Q: The target is a cold-shock protein from Actinomycetota.

Target sequence: MPQGTIKSFDHGTRSGSLVLDDMTEFAYDTATFQASALAELRIGQRVRFDLEGSGDDRRVTNLQLVSL

Starting nanobody, numbered sequentially: EVQLVESGGGLVQPGGSLRLSCAASGRTFSKYSMAWFRQAPGQEREFVAGINWDGGTTLYADSVRGRFTNSRDNSKNTLYLQMNSLRAEDTAVYYCAALEWERDSSSDSDKLKEYWGQGTLVTVSS

Structure prediction before any mutation:
């Protein structure tokens, strides 16, 4: 399960972006955030997630805070 | 564990330049990707720039791309942010941070101070 860091969170749309440790950036959409059951994300939080799809079409799913 | 101390902030006129440094202590600096964040009074923290562990890849927020340069010197355990063409909206406290892979085996990774610096104030005003 990849890990990353929250780069942005739009409180209006409840969507945003994260970066992996290699600086690859991925967006997460409102549906992904809502499925996480989190109240919000803070810039700089560490998260775990899955990437679905391949290549440039990969999407963030199963977003979770790193709790360990 | 990693300890981070920012420096280089100050008062500068619009269009000016500053170079921020982030000194890291600990043998693990080269294991971390690093980032700069900033927070202006009354605003949410904002991502500024990131750099991977060997310095080969950098990422910038759109608001600073072309003006700021993020770099690192692993032999000196130091992260740098060169800020050019400064604007009033760049006024903020700037923080460096280690982007941890997961909790360090040293067990103290939950403390915010060990992964974030105390900040250095940059004020851009005429």
């Amino acid at each position: 399960m990849p890990q990353g860091t929250i780069k942005s969170f739009d409180h209006g749309t409840r969507s945003g972006s994260l970066v992996l440790d290699d600086m690859t950036e991925f967006a997460y959409d409102t549906a992904t955030f809502q499925a996480s059951a989190l109240a919000e994300l803070r810039i700089g939080q560490r998260v775990r997630f899955d990437l679905e799809g391949s290549g440039d079409d990969r999407r963030v799913t199963n977003l979770q805070l790193v709790s360990l | 564990e990693v300890q981070l101390v920012e420096s280089g902030g100050g008062l500068v006129q619009p269009g000016g330049s500053l170079r921020l440094s982030c000194a890291a202590s600990g043998r693990t600096f080269s294991k971390y990707s690093m980032a700069w964040f900033r927070q202006a009074p009354g605003q949410e923290r904002e991502f500024v720039a990131g750099i991977n562990w060997d310095g080969g890849t950098t990422l910038y927020a759109d608001s600073v791309r072309g003006r700021f340069t993020n770099s690192r010197d692993n032999s000196k355990n130091t992260l740098y942010l060169q800020m050019n063409s400064l604007r009033a909206e760049d006024t903020a406290v700037y923080y460096c941070a280690a982007l941890e892979w997961e909790r360090d085996s040293s067990s103290d990774s939950d403390k915010l101070k060990e992964y974030w610096g105390q900040g250095t104030l940059v004020t851009v005003s005429s």

A: All structures and outcomes here are model-based predictions, untested by experiment.

Q: The first round is W101H, in the binder's CDR3, where the tryptophan only grazes target Q3, D21 and R46. How would you describe its impact on binding?

A: Positive, the predictions say. H101 hydrogen-bonds to target D21, so a compact polar ring probably suits this acidic spot better than a bulky, loosely placed indole. This becomes the running best.

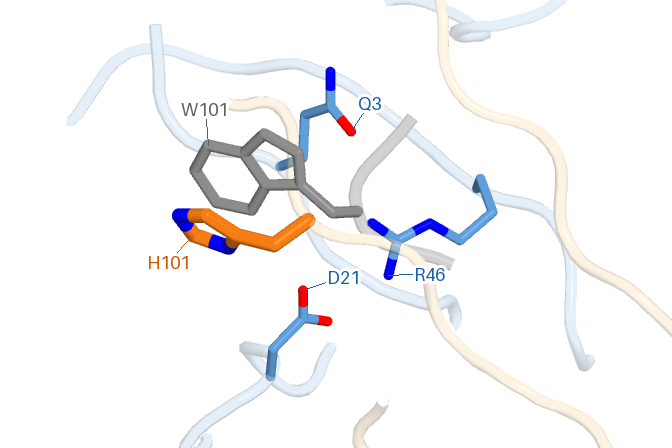
W101H near target Q3, D21 and R46, with the old side chain gray, the new one orange and target residues blue. In every panel, a dashed line is a polar contact in that particular model; the text goes by what most predictions agree on, which may be fewer bonds.

Q: T57 in CDR2 rests on target M23, and E102 in CDR3 hydrogen-bonds to target Q3. Is binding better after T57H with E102F, or not?

A: Not better; it is predicted to be about unchanged. H57 only brushes target D22 and M23. F102 packs against target V66 and bonds to Q3 through its backbone, while binder H101 also meets Q3. Gains and losses may cancel, and neither substitution is kept.

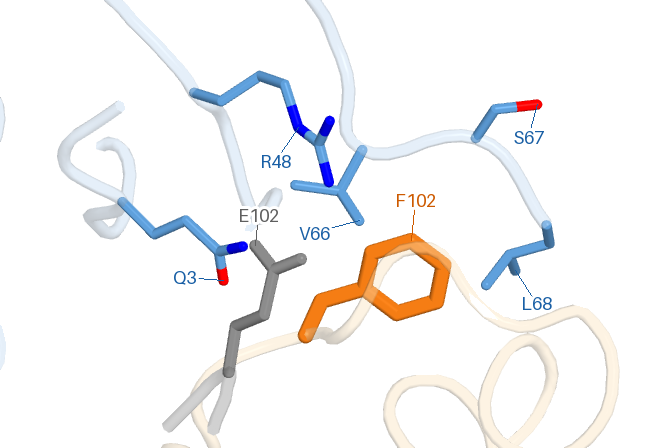
E102F near target Q3, R48 and V66, with the old binder laid onto the new pose.

Q: L99 in CDR3 makes only glancing contact with target T5, D21, M23 and R46. Is L99Y harmful or helpful to the complex?

A: Helpful, by a large predicted margin. Y99 packs against target T5 and R46 and hydrogen-bonds to the backbone of G44. Binder E114 gains a bond to the R46 backbone, and binder S33 shifts its bond from the backbone of target D21 to the side chain. The ring likely fills space that leucine leaves open, with its hydroxyl anchoring the far end. L99Y joins W101H in the running best.

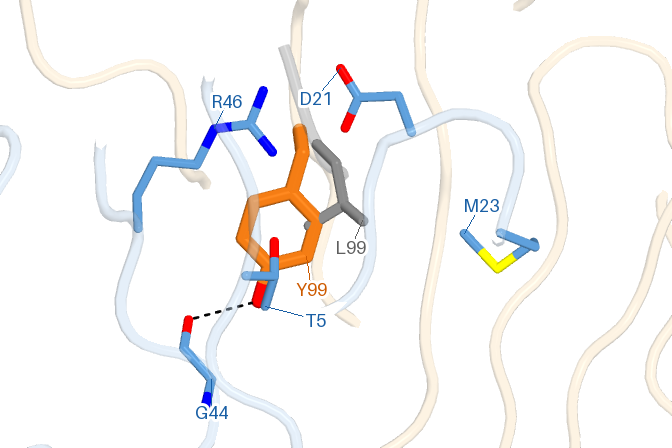
L99Y among target T5, D21, M23, G44 and R46.

Q: Binder T57 lies against target M23. Is binding preserved in the T57S variant?

A: Yes, essentially preserved in the model. Serine still packs against M23, suggesting that threonine's methyl group adds little. The running best keeps T57.

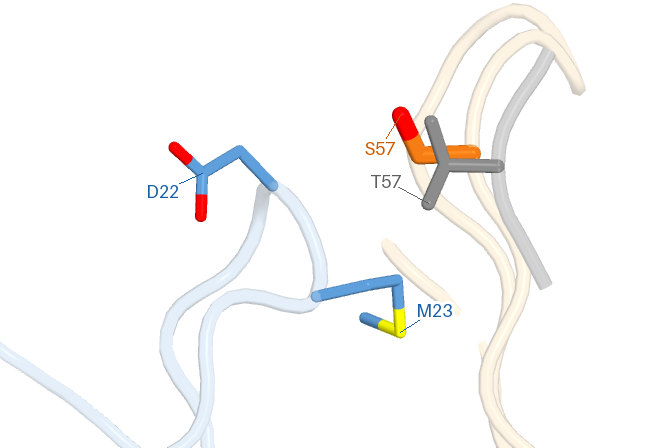
T57S beside target D22 and M23.

Q: S33 in CDR1 packs against target D21 and hydrogen-bonds to it. What impact does S33G have on binding?

A: Strongly negative, as computed. Glycine hardly reaches D21, and binder Y99 also loses its bond to the target G44 backbone. The serine hydroxyl appears to hold the aspartate and help seat the neighboring interface. S33 stays.

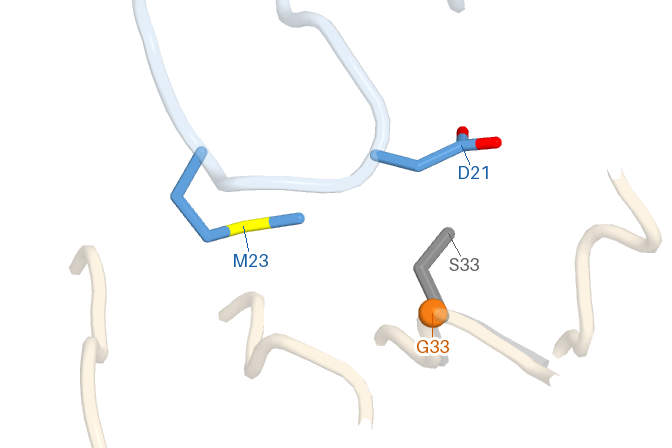
S33G beside target D21 and M23.

Q: E114 in CDR3 lies against target R46 and bonds to its backbone. Is binding better after E114Q?

A: No, it is predicted to be worse. Q114 bonds to the target G44 backbone instead, binder S33 loses its bond to target D21, and binder E44 loses contact with target I43. A carboxylate may be the better partner for the backbone beside a positive arginine. E114 is retained.

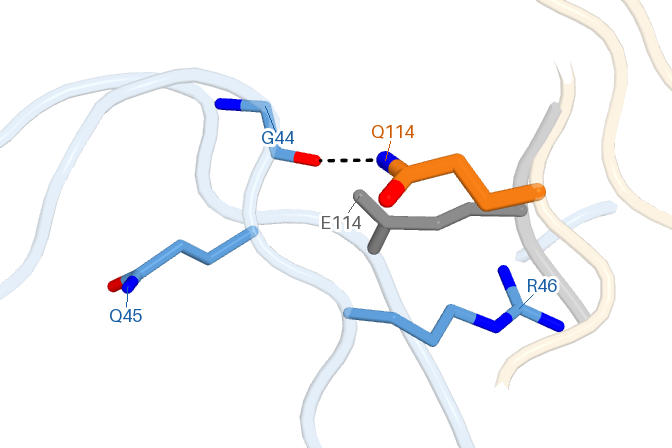
E114Q near target G44, Q45 and R46.

Q: L59 in CDR2 packs against target K7, V19 and M23, while binder Y99 contacts target T5, R46 and G44. Is L59Y with Y99W harmful or helpful?

A: Very harmful, according to the model, which finds no reliable bound arrangement. Both substitutions enlarge residues that already fit, so crowding is plausible, but the blame cannot be divided. Both are dropped.

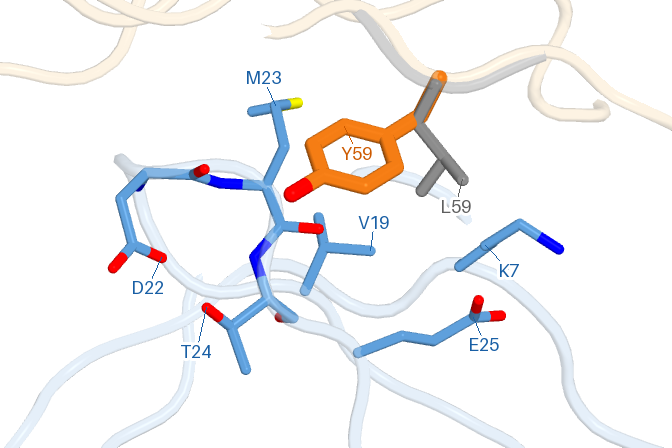
L59Y near target K7, V19 and M23, with the variant laid onto the earlier design's pose.

Q: I51 in CDR2 just skims target M23, and binder Y99 bonds to the target G44 backbone. Is binding preserved with I51L and Y99F?

A: No, it is predicted to fall sharply. L51 still skims M23. F99 keeps the packing on target T5 and R46 but has no hydroxyl for G44. Binder E114 loses its bond to the R46 backbone, and binder S33 reverts to the backbone of target D21, which binder H101 now packs against. The missing hydroxyl is a likely cause, though I51L may contribute. Neither is kept.

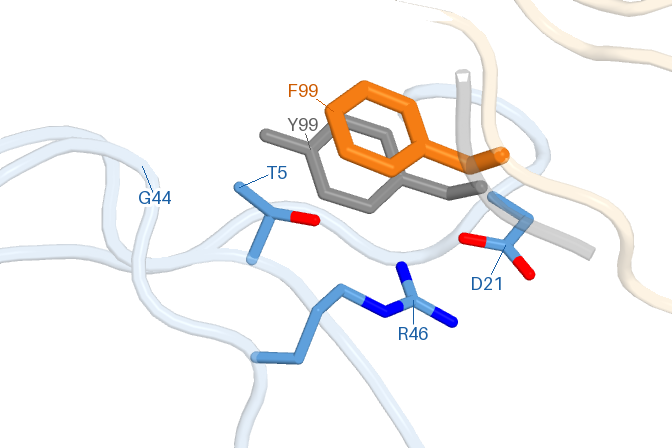
Y99F among target T5, D21, G44 and R46.

Q: Binder S33 hydrogen-bonds to target D21. How would you describe the impact of S33W?

A: Negative, and heavily so in the predictions. W33 still bonds to D21 and packs against target T5, D21 and M23, and binder H101 settles on D21. However, binder N52 and W53 lose target D22. The large ring seems to displace CDR2, so added contact at one position can cost more elsewhere. Serine remains.

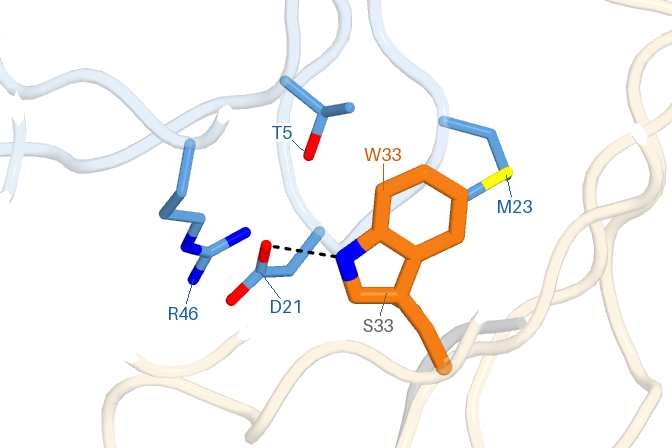
S33W among target T5, D21, M23 and R46.

Q: Binder S33 holds target D21, and W53 in CDR2 leans on target D21 and D22. Is binding better after S33E with W53F?

A: No. Predicted binding is far worse, with no dependable pose. Glutamate would put negative charge beside the target's aspartates, and phenylalanine would cover less of them. Either could matter, and the pair is discarded.

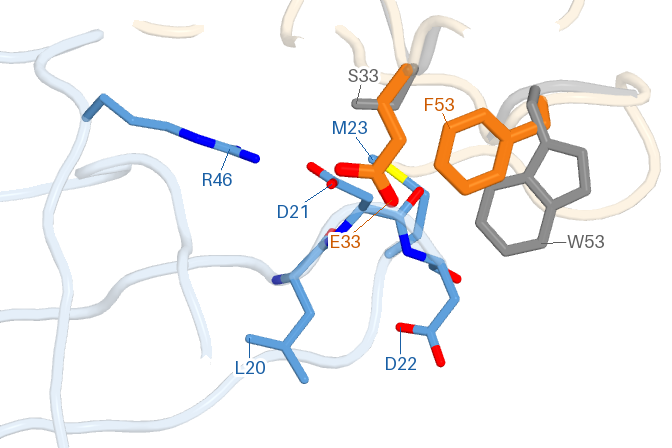
S33E and W53F near target D21, D22 and M23, with the variant laid onto the earlier design's pose.

Q: D110 in CDR3 forms a salt bridge with target R48, and binder S33 bonds to target D21. Is S33D with D110N harmful or helpful?

A: Severely harmful, as modelled; the binder finds no convincing placement. D33 would probably repel D21, while N110 gives up the charge that pairs with R48. This round cannot separate those effects, and the running best stands.

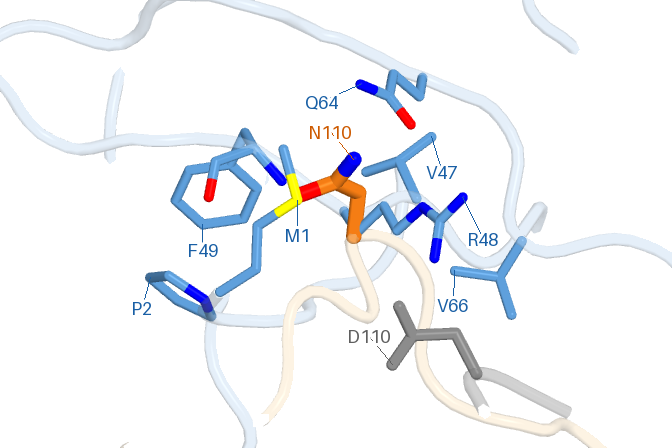
D110N near target R48, F49 and V66, with the variant laid onto the earlier design's pose.

Q: G50 in CDR2 lightly touches target M23, and L112 in CDR3 lightly touches target R46 and V66. Is binding preserved with G50N and L112Q?

A: No, the predicted loss is large, and the complex has no trustworthy pose. There may be no room for a side chain at binder position 50, but L112Q could also contribute. Neither is carried forward.

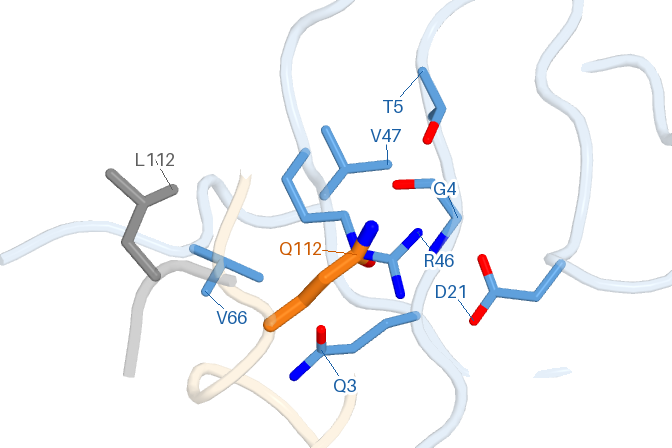
L112Q near target R46, V47 and V66, with the variant laid onto the earlier design's pose.

Q: Binder L59 sits against target K7, V19 and M23. What is the impact of L59K?

A: Negative, most likely, going by the model. K59 keeps M23 and forms a salt bridge with target E25, but leaves K7 and V19. An exposed charge pair apparently does not repay the lost hydrophobic packing, and K7 may repel the new lysine. L59 stays.

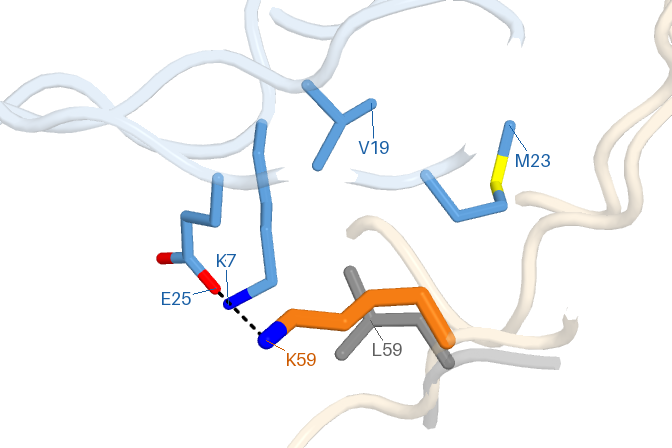
L59K among target K7, V19, M23 and E25.

Q: Binder I51 grazes target M23, and binder D110 pairs with target R48. Is binding better after I51D with D110N, or not?

A: Not. It is computed to be worse. D51 only brushes target D21 and M23, and N110 trades the salt bridge for faint contact with target L68. Binder S33 loses its bond to D21, and binder L59 slips off target V19. Charging a probably inward-facing position could disturb CDR2, and the lost bridge may add to that. Both are dropped. Since a pose survives here with D110N, S33D looks the likelier cause of the earlier collapse.

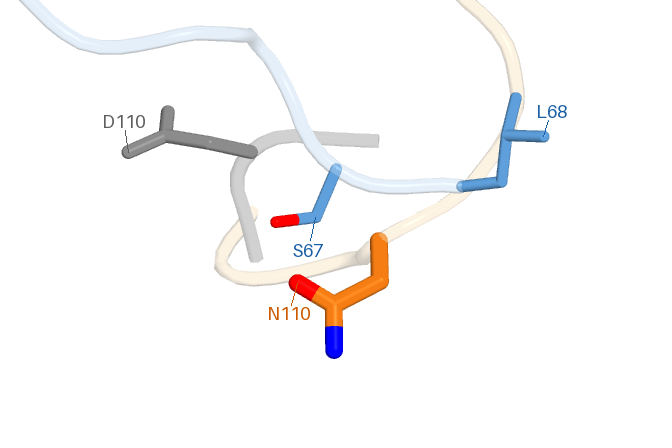
D110N near target S67 and L68, with the old binder laid onto the new pose.

Q: Binder Y99 packs against target T5 and R46 and bonds to the G44 backbone. Is Y99N harmful or helpful?

A: Harmful, the model indicates. N99 hydrogen-bonds to T5 and still meets R46, but the G44 bond is gone. Asparagine probably lacks both the reach and the broad face of tyrosine, which is retained.

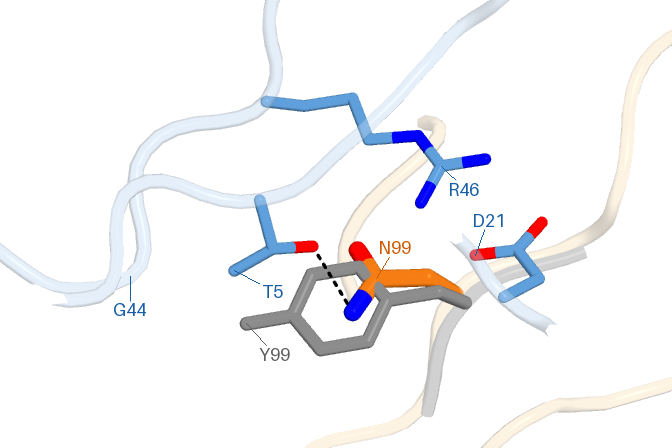
Y99N among target T5, D21, G44 and R46.

Q: Binder G50 has only slight contact with target M23. Is binding preserved in the G50E variant?

A: No, predicted binding is greatly reduced, with no credible pose. This substitution comes alone, so position 50 is implicated directly. Together with the G50N variant, it suggests a tight space, and negative charge near target D21 may compound the problem. Glycine stays.

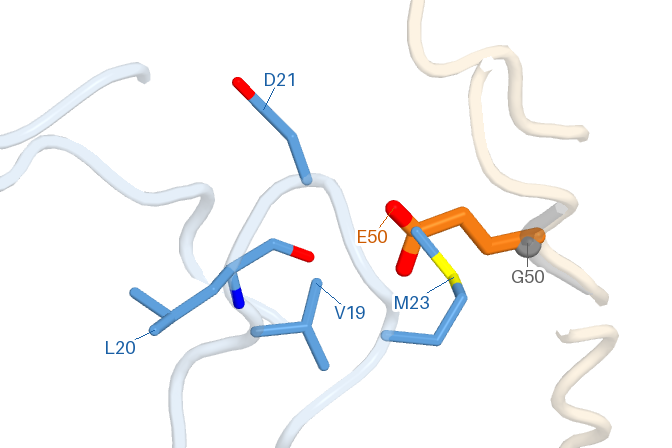
G50E near target V19, D21 and M23, with the variant laid onto the earlier design's pose.

Q: Binder Y99 bonds to the target G44 backbone, and binder D110 bridges to target R48. How would you describe the impact of Y99F with D110K?

A: Negative in the predictions. F99 packs against target T5 and R46 without the G44 bond, and binder E114 again loses its bond to the R46 backbone. K110 scarcely touches R48, as expected of like charges. Both phenylalanine variants lose the E114 bond, hinting that the tyrosine hydroxyl supports it, though neither isolates Y99F. The running best is unchanged.

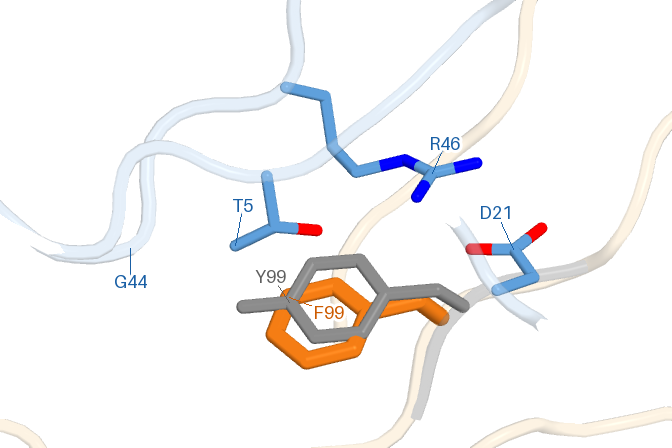
Y99F beside target T5, D21, G44 and R46.

Q: N52 in CDR2 packs against target D22, and binder L112 skims target R46 and V66. Is binding better after N52Y with L112Y?

A: No, it is predicted to be much worse, and no clear pose emerges. One or both rings may be too bulky, but there are no reliable contacts to show which. Neither is kept.

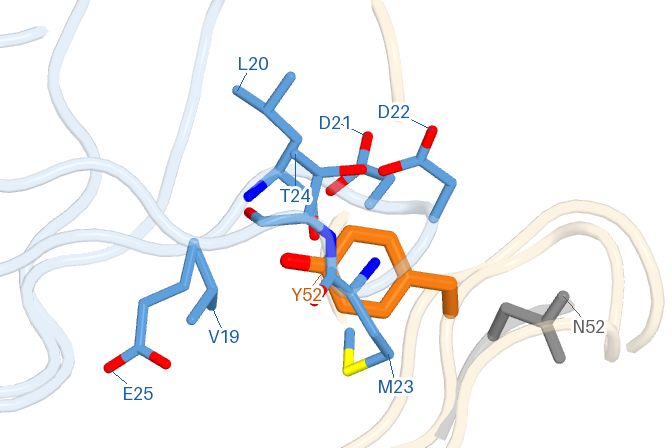
N52Y near target D21, D22 and M23, with the variant laid onto the earlier design's pose.

Q: Binder L112 grazes target R46 and V66, while its CDR3 neighbor K113 has no lasting target contact. Is L112K with K113A harmful or helpful?

A: Helpful, by prediction. K112 makes no steady contact, while A113 packs against R46 and V66. The loop seems to shift so that a small nonpolar residue faces the target and the lysine points away. The credit belongs to the pair, and both enter the running best.

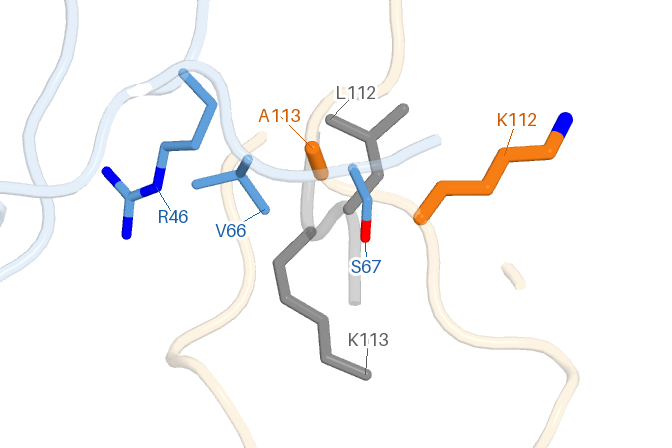
L112K and K113A near target R46, V66 and S67.

Q: Which design is best overall?

A: The one carrying L99Y, W101H, L112K and K113A. It is predicted to bind far better than the start, with a confidently modelled interface.

Its sequence is: EVQLVESGGGLVQPGGSLRLSCAASGRTFSKYSMAWFRQAPGQEREFVAGINWDGGTTLYADSVRGRFTNSRDNSKNTLYLQMNSLRAEDTAVYYCAAYEHERDSSSDSDKKAEYWGQGTLVTVSS

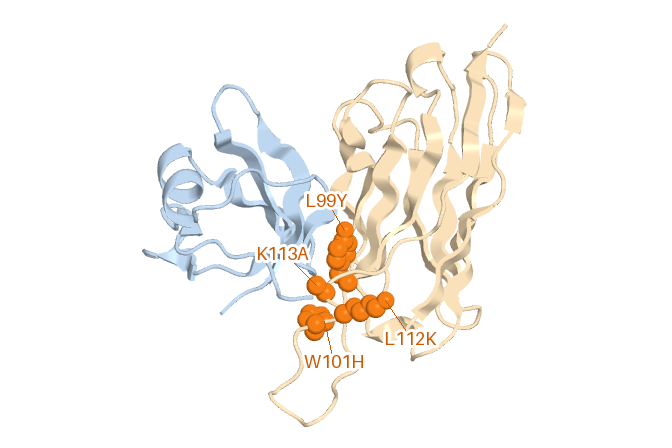
The whole final complex, with the target pale blue, the binder pale orange and side chains that differ from the start as orange spheres.

Q: What does this target want from a binder?

A: The predictions favor tyrosine at binder position 99, whose ring covers target T5 and R46 while its hydroxyl reaches the G44 backbone. Around target D21 they favor small, neutral serine at 33 and histidine at 101. Glutamate at 114 suits the target R46 backbone, and leucine at 59 suits the patch formed by target K7, V19 and M23. Alanine at 113, paired with lysine at 112, fits against target R46 and V66.

Binder W53 covers target D21 and D22, and position 57 accepts threonine or serine against M23. The framework also contributes, though no round varies these residues: binder F37, R45 and W116 meet target I43 and G44, binder F47 meets K7, and binder E44 bonds to H11.

The predictions disfavor removing or enlarging the side chain at 33, replacing glycine 50, adding acids near target D21 and D22, and trading the packing at 59 for a salt bridge. Extra bulk at 52, 59, 99 or 112 and loss of the acid at 110 also look risky, although that evidence comes only from paired substitutions.